The target is a syndetin C-terminal domain-containing protein from Mesangiospermae.

Target sequence: MWMQHACQIQDLLLEYGLEIVAETLIEGLSHVRRCTDEGRALMSLDLQVLINGLQHFVSINVKPKLQTVETFVKAYYLPETEYVHWARSHPEYSKTQVIGLVNLVAMTKSWKRKIRLEVLEKIEASVI

Starting binder sequence: SERARALIEIFARARDFLRRYFGGVDDDEEVRRAFARINPELRDILRVALEPEDFARFERLLQ

Backbone model:
């Protein structure tokens, strides 16, 4: 009985650790300033390799815990018209994290300045 | 213990992943900043939960 409770507490620590890893990855990725479409595709593949590799160290399911990272990486490919709605639909990302992503995409895909400023303004105006 | 080592490995692999995908001159600084922004809550929990040797290994990882 006590041994089972200790295992449950340590599993909760690993779950919390994976949640912090996901938050850390998103924060770091929001500061990436240069990427190509091919580079982002490689990042997506390497993320799957990371998830699979981490699964070897824990009995809990890793993939659900890193889903927010997968979603953040995939959002690079959204059309410019969808970022405002996407930001509002994903409150799990901070405003600064979404702004970082939009700045990366806008620069990489050469958005018109007016569109970049409009999207950033609407995201910055979002509260809560 | 075994779960403490697993957690340290998880963070090490996450750090290595981030280092691969920064497109800047000072990639180590950006990785360190991301970990520092989130670390205080986790660090406090690990200080209580881990043996001193394992906690020291975790702290060294974050530098």
């Amino acid at each position: 009985m006590w041994m089972q409770h200790a295992c449950q507490i340590q599993d909760l620590l690993l779950e919390y650790g994976l949640e912090i890893v996901a938050e850390t990855l998103i924060e770091g990725l929001s500061h990436v300033r240069r990427c190509t479409d091919e580079g982002r595709a490689l990042m997506s593949l390497d993320l799957q390799v990371l998830i699979n590799g981490l699964q070897h160290f824990v009995s809990i399911n890793v993939k659900p815990k890193l889903q927010t990272v997968e979603t953040f990486v995939k959002a690079y490919y959204l059309p410019e018209t969808e970022y405002v709605h996407w930001a509002r639909s994903h409150p799990e990302y901070s405003k600064t994290q979404v702004i970082g992503l939009v700045n990366l995409v806008a620069m990489t895909k050469s958005w018109k300045r007016k569109i970049r400023l409009e999207v950033l303004e609407k995201i910055e105006a979002s509260v809560i | 213990s075994e779960r403490a080592r697993a957690l340290i490995e998880i963070f090490a692999r996450a750090r290595d992943f981030l280092r691969r995908y920064f497109g800047g001159v000072d990639d180590d600084e950006e990785v360190r900043r991301a970990f520092a922004r989130i670390n205080p809550e986790l660090r406090d929990i690990l200080r209580v939960a881990l043996e001193p040797e394992d906690f020291a290994r975790f702290e060294r990882l974050l530098q």

All structures and binding outcomes here come from computation, and none has been measured.

Problem: Binder Y21 touches target M43 and D46, and hydrogen-bonds to D46 and the L42 backbone. What does the mutation Y21H do?

Solution: It is predicted to boost binding and joins the baseline. Histidine gives up the backbone bond but keeps the other contacts, so a smaller polar ring may fit better beside target D46.

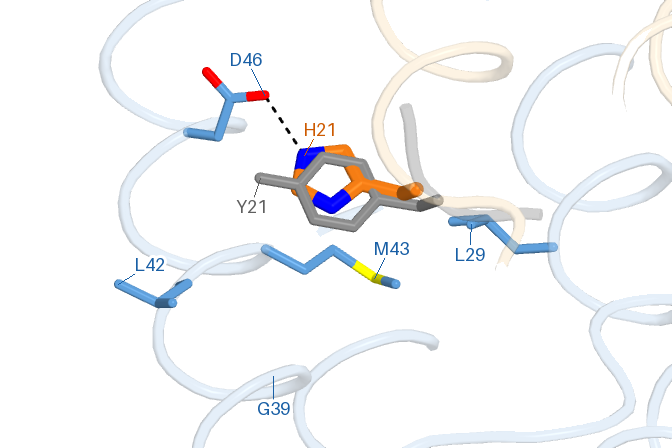
Y21H near target L42, M43 and D46, with the old side chain gray, the new one orange and target residues blue. These views use one predicted model apiece and draw its polar contacts as dashes; the description keeps to bonds found in a majority of the models.

Problem: Binder L18 rests against target L25, G28 and L29. How does L18R fare?

Solution: It comes out behind in the prediction and is dropped. Arginine retains only target L25, and its charge probably suits this nonpolar patch poorly.

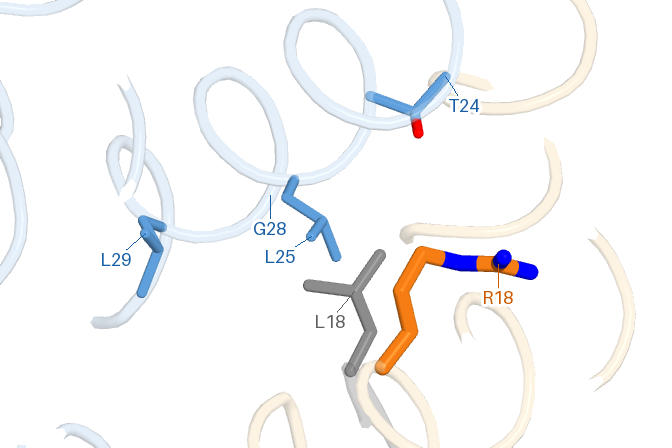
L18R near target L25, G28 and L29.

Problem: Binder F22 contacts target G28, H31 and V32, binder I38 meets target I20, and binder A49 grazes target L13. What follows from F22Q, I38A and A49L?

Solution: The candidate is predicted to boost binding greatly and becomes the baseline. Binder A38 sits against target E23, T24 and E27, while binder Q22 and L49 make only glancing contact. Less bulk at 38 may let the helices settle closer, though no mutation is tested alone.

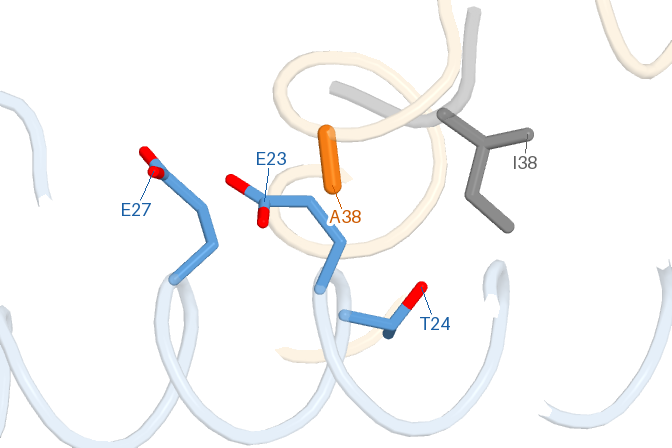
I38A near target E23, T24 and E27, with the old binder laid onto the new pose.

Problem: Binder A34 touches target E27. What is the effect of A34V?

Solution: The mutation is predicted to diminish binding and is set aside. Valine adds target T24 and G28, but binder F17 and L18 lose target L25. The extra bulk may shift the neighboring helix.

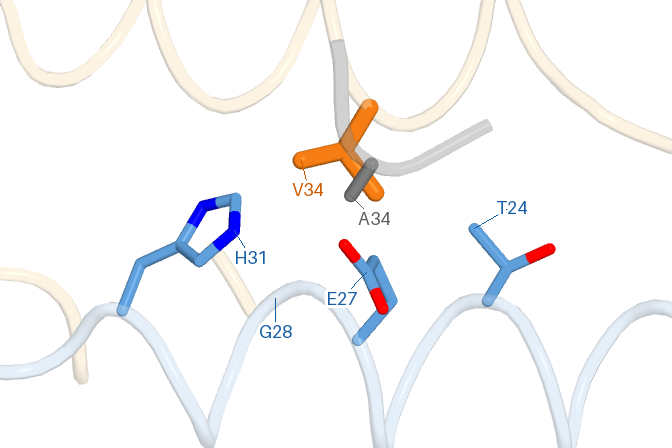
A34V beside target T24, E27 and G28.

Problem: Binder F11 covers target G17, I20 and V21, while binder D27 and E59 have no lasting partners. What happens with F11A, D27A and E59S?

Solution: The candidate comes out far behind in the prediction, so the baseline stays. None of the new residues holds the target. Losing the ring's nonpolar cover is a plausible contributor.

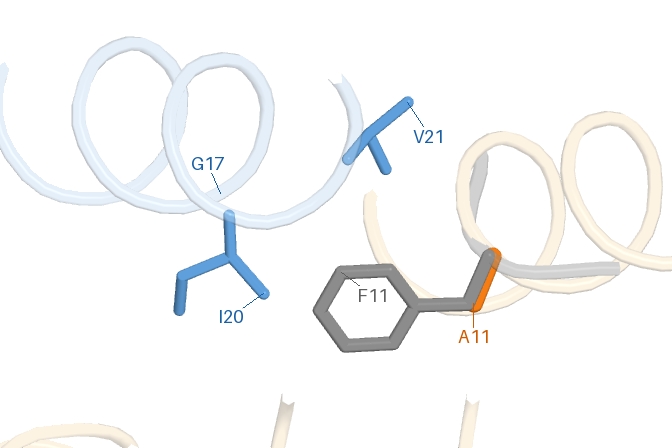
F11A opposite target G17, I20 and V21.

Problem: Binder H21 engages target M43 and D46, and binder A38 meets target E23, T24 and E27. Binder E30 brushes target H31, and binder Q63 is free. How do H21R, E30D, A38R and Q63R perform?

Solution: Together they are predicted to diminish binding sharply and are discarded. Binder D30 and R38 form salt bridges with target R33 and E23, respectively, but binder R21 loses hold. The new charge pairs apparently cannot compensate.

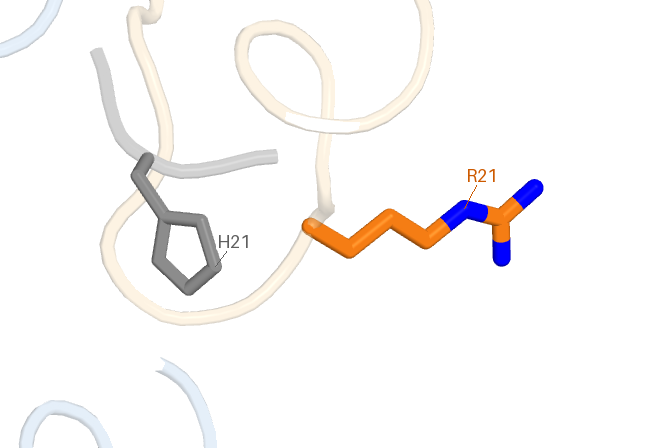
H21R, with the old binder laid onto the new pose and no target residue close enough to draw.

Problem: Binder L7 touches target L13, and binder H21 bonds to target D46. Binder G23 skims target R34, and binder F35 meets target T24. What about L7N, H21L, G23W and F35H?

Solution: This candidate falls far behind in the prediction and is not kept. Its placement is too uncertain to read contacts from. Leucine cannot supply histidine's hydrogen bond, and two nonpolar contact residues turn polar, so several causes are possible.

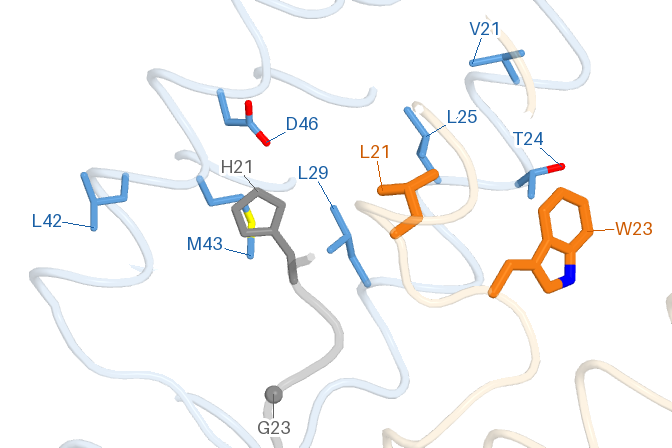
H21L and G23W laid onto the earlier design's pose, near target L29, M43 and D46.

Problem: Binder F11 covers target G17, I20 and V21, binder A12 has no partner, and binder A34 meets target E27. What do F11A, A12I and A34V yield?

Solution: They are predicted to diminish binding, and the baseline stands. Binder A11 and I12 make no lasting contact, while binder V34 adds target T24 and G28. A34V also trails alone, so the cost of F11A is unclear.

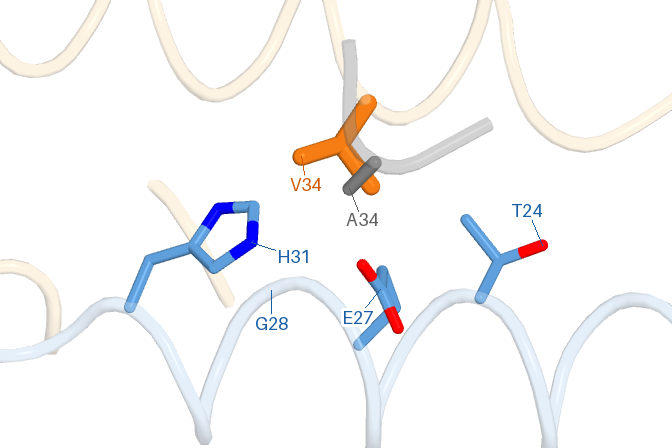
A34V near target T24, E27, G28 and H31.

Problem: Binder F11 lies over target G17, I20 and V21, and binder R13 along target L54 and F57. Binder G23 grazes target R34, and binder N39 hydrogen-bonds to target T24. Where do F11Y, R13Q, G23E and N39Y land?

Solution: They come out far behind in the prediction and are dropped. Binder E23 gains a backbone bond to target R33, but both tyrosines disengage and binder Q13 loses target F57. A hydroxyl at 11 may suit the nonpolar surface poorly.

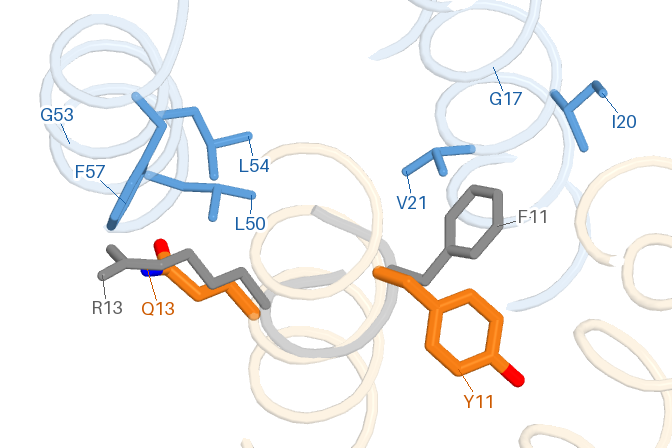
R13Q and F11Y near target I20, V21, L54 and F57.

Problem: Binder E9 touches target F57, and binder R32 is free. Binder A34 meets target E27, while binder A38 meets target E23, T24 and E27. What results from E9R, R32E, A34L and A38E?

Solution: The set is predicted to diminish binding greatly and is left behind. Binder R9 keeps target F57 and binder L34 moves to target T24, but binder E38 loses contact. Repulsion from target E23 and E27 is a likely factor.

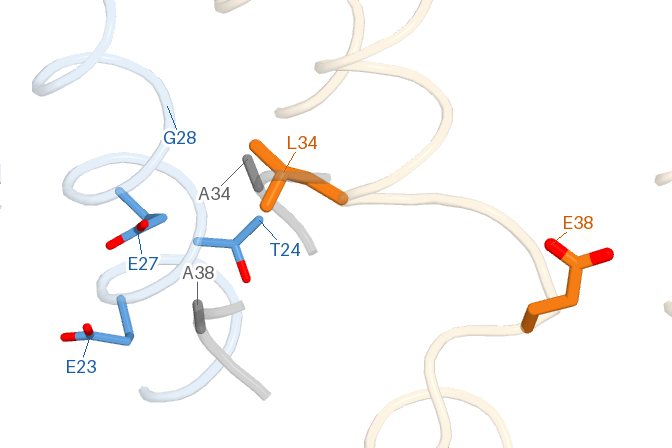
A34L and A38E near target E23, T24 and E27.

Problem: Binder R20 and H21 both engage target D46. Binder A38 and N39 both meet target T24, among other residues. How do R20E, H21R, A38P and N39D compare?

Solution: The prediction puts them far behind, leaving the baseline intact. Binder R21 pairs with target D46 and binder D39 bonds to target Y16, but binder E20 and P38 disengage. Glutamate probably repels target D46, and proline may distort the binder's second helix.

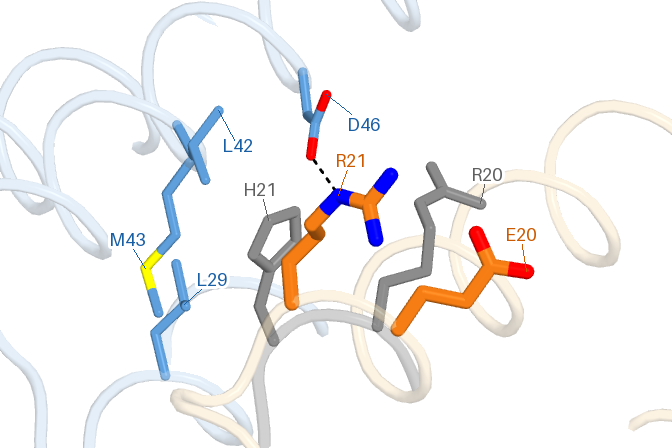
H21R and R20E around target M43 and D46.

Problem: Binder F58, in the third helix, has no lasting target contact. What does F58Q do?

Solution: It is predicted to diminish binding and is not adopted. Glutamine also stays clear, yet contacts shift along the binder's first helix. The ring may support the binder's own fold.

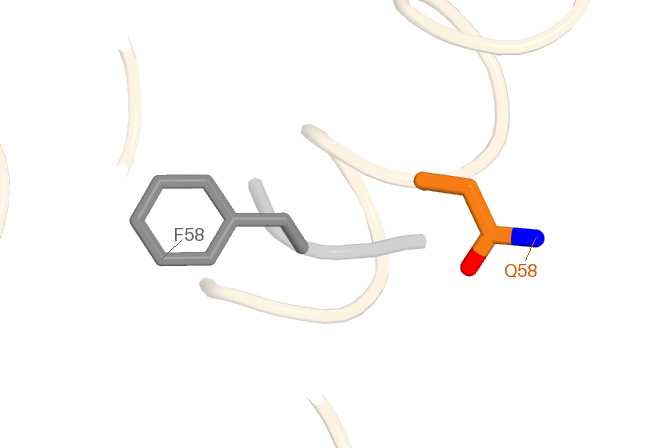
F58Q, with the old binder laid onto the new pose and no target residue close enough to draw.

Problem: Binder A34 touches target E27, while binder D27, E41 and F58 have no stable partners. What comes of D27A, A34V, E41K and F58Q?

Solution: The candidate comes out ahead in the prediction, and all four mutations enter the baseline. Binder V34 meets target T24 and G28, and binder K41 reaches target I20. A34V and F58Q each trail alone, so context matters. Removing two acids may help opposite the target's E23 and E27, but the cause is not isolated.

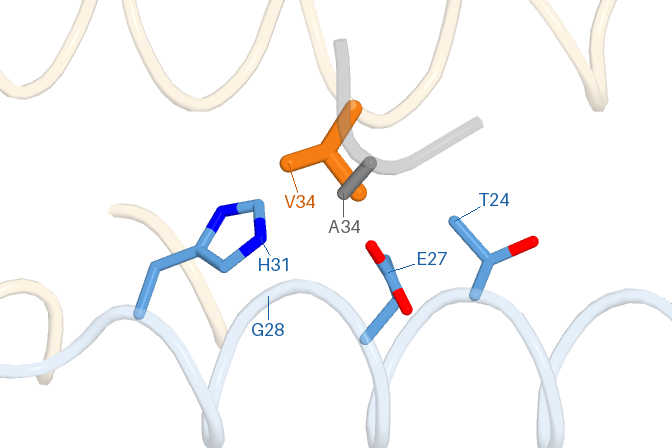
A34V alongside target T24, E27 and G28.

Problem: Binder F11 covers target G17, I20 and V21, and binder H21 engages target M43 and D46. Binder A38 meets target T24, and binder L49 meets target Q10 and L13. What follows from F11W, H21Q, A38S and L49A?

Solution: They are predicted to diminish binding, so the baseline holds. Binder Q21 keeps the bond to target D46, and binder S38 adds one to target T24. However, binder W11 loses target G17 and binder A49 only skims target L13, so poorer packing may be responsible.

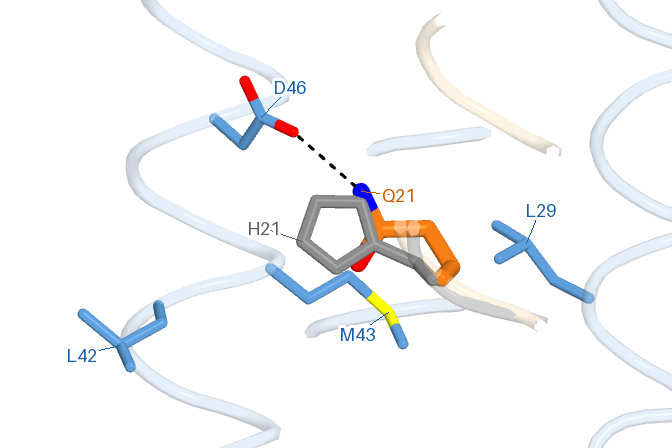
H21Q near target L29, M43 and D46.

Problem: Binder E51 sits in a loop without a target partner. How does E51P fare?

Solution: Predicted binding is essentially unchanged, and the baseline stays. Proline makes no contact either, and the loop seems to tolerate it.

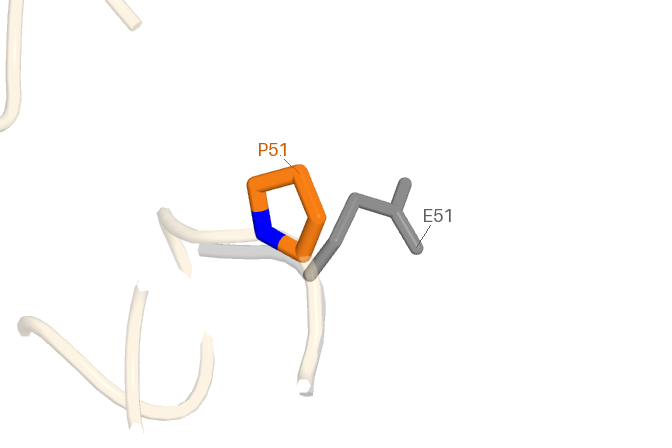
E51P, with no target residue close enough to draw.

Problem: Binder R57, in the third helix, makes no lasting target contact. What is the effect of R57E?

Solution: It comes out about level in the prediction and is not retained. Glutamate also stays off the target, which probably makes the charge reversal unimportant.

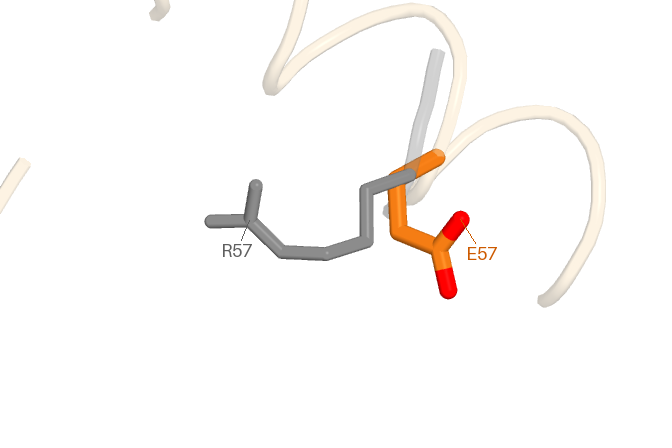
R57E, with no target residue near enough to show.

Problem: Binder R3 engages target Q10, D11 and L14, binder R13 lies along target L54 and F57, and binder F35 meets target T24. What happens with R3K, R13E and F35W?

Solution: The prediction shows little change, so the baseline remains. Binder K3 keeps the salt bridge to target D11 but not the hydrogen bond to Q10. Binder E13 loses target F57, while binder W35 adds target L25. These differences may be minor or may cancel.

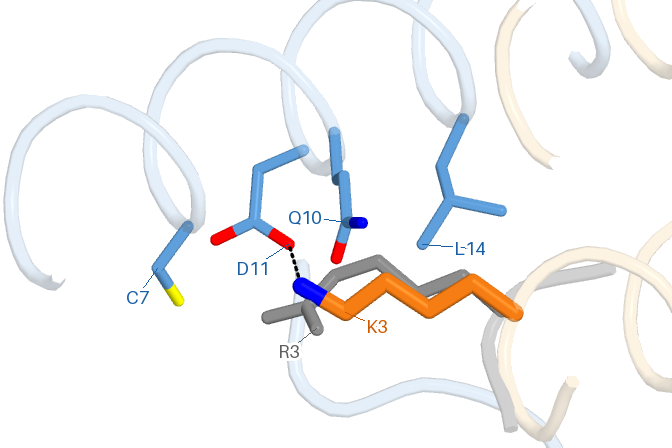
R3K near target Q10, D11 and L14.

The best design carries Y21H, F22Q, D27A, A34V, I38A, E41K, A49L and F58Q. It comes out far ahead of the start in the prediction, with a confidently modelled interface.

Final binder sequence: SERARALIEIFARARDFLRRHQGGVDADEEVRRVFARANPKLRDILRVLLEPEDFARQERLLQ

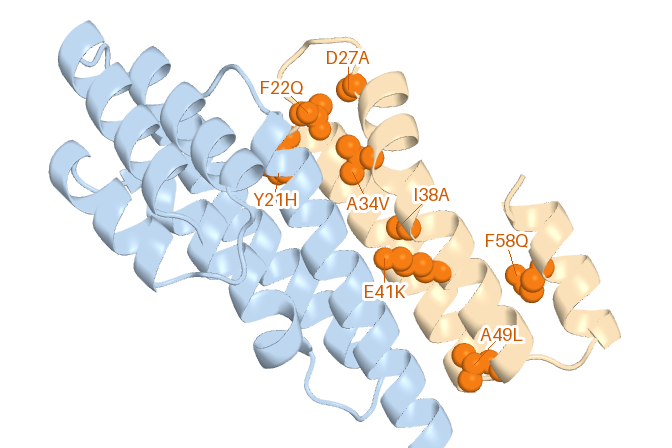
The final complex, with the target pale blue, the binder pale orange and side chains that differ from the start as orange spheres.

The predictions favor a nonpolar face on the binder's first helix, with L7, I10, F11, A14, F17 and L18 covering the target's hydrophobic surface from L14 to L54. Polar residues flank it: a positive side chain at binder position 3 for target D11, and binder R20 and H21 for target D46.

On the binder's second helix, the favored design has a small alanine at 38 and an aromatic ring at 35 against target T24, with I45, V48 and L49 over target L13. Valine at 34 and glutamine at 58 come out ahead only in combination with D27A and E41K, while binder positions 51 and 57 appear tolerant.

The predictions argue against arginine at binder position 18. Less certainly, since these mutations come in groups, they disfavor replacing F11 or H21, an acid at 20, and charged residues or proline at 38.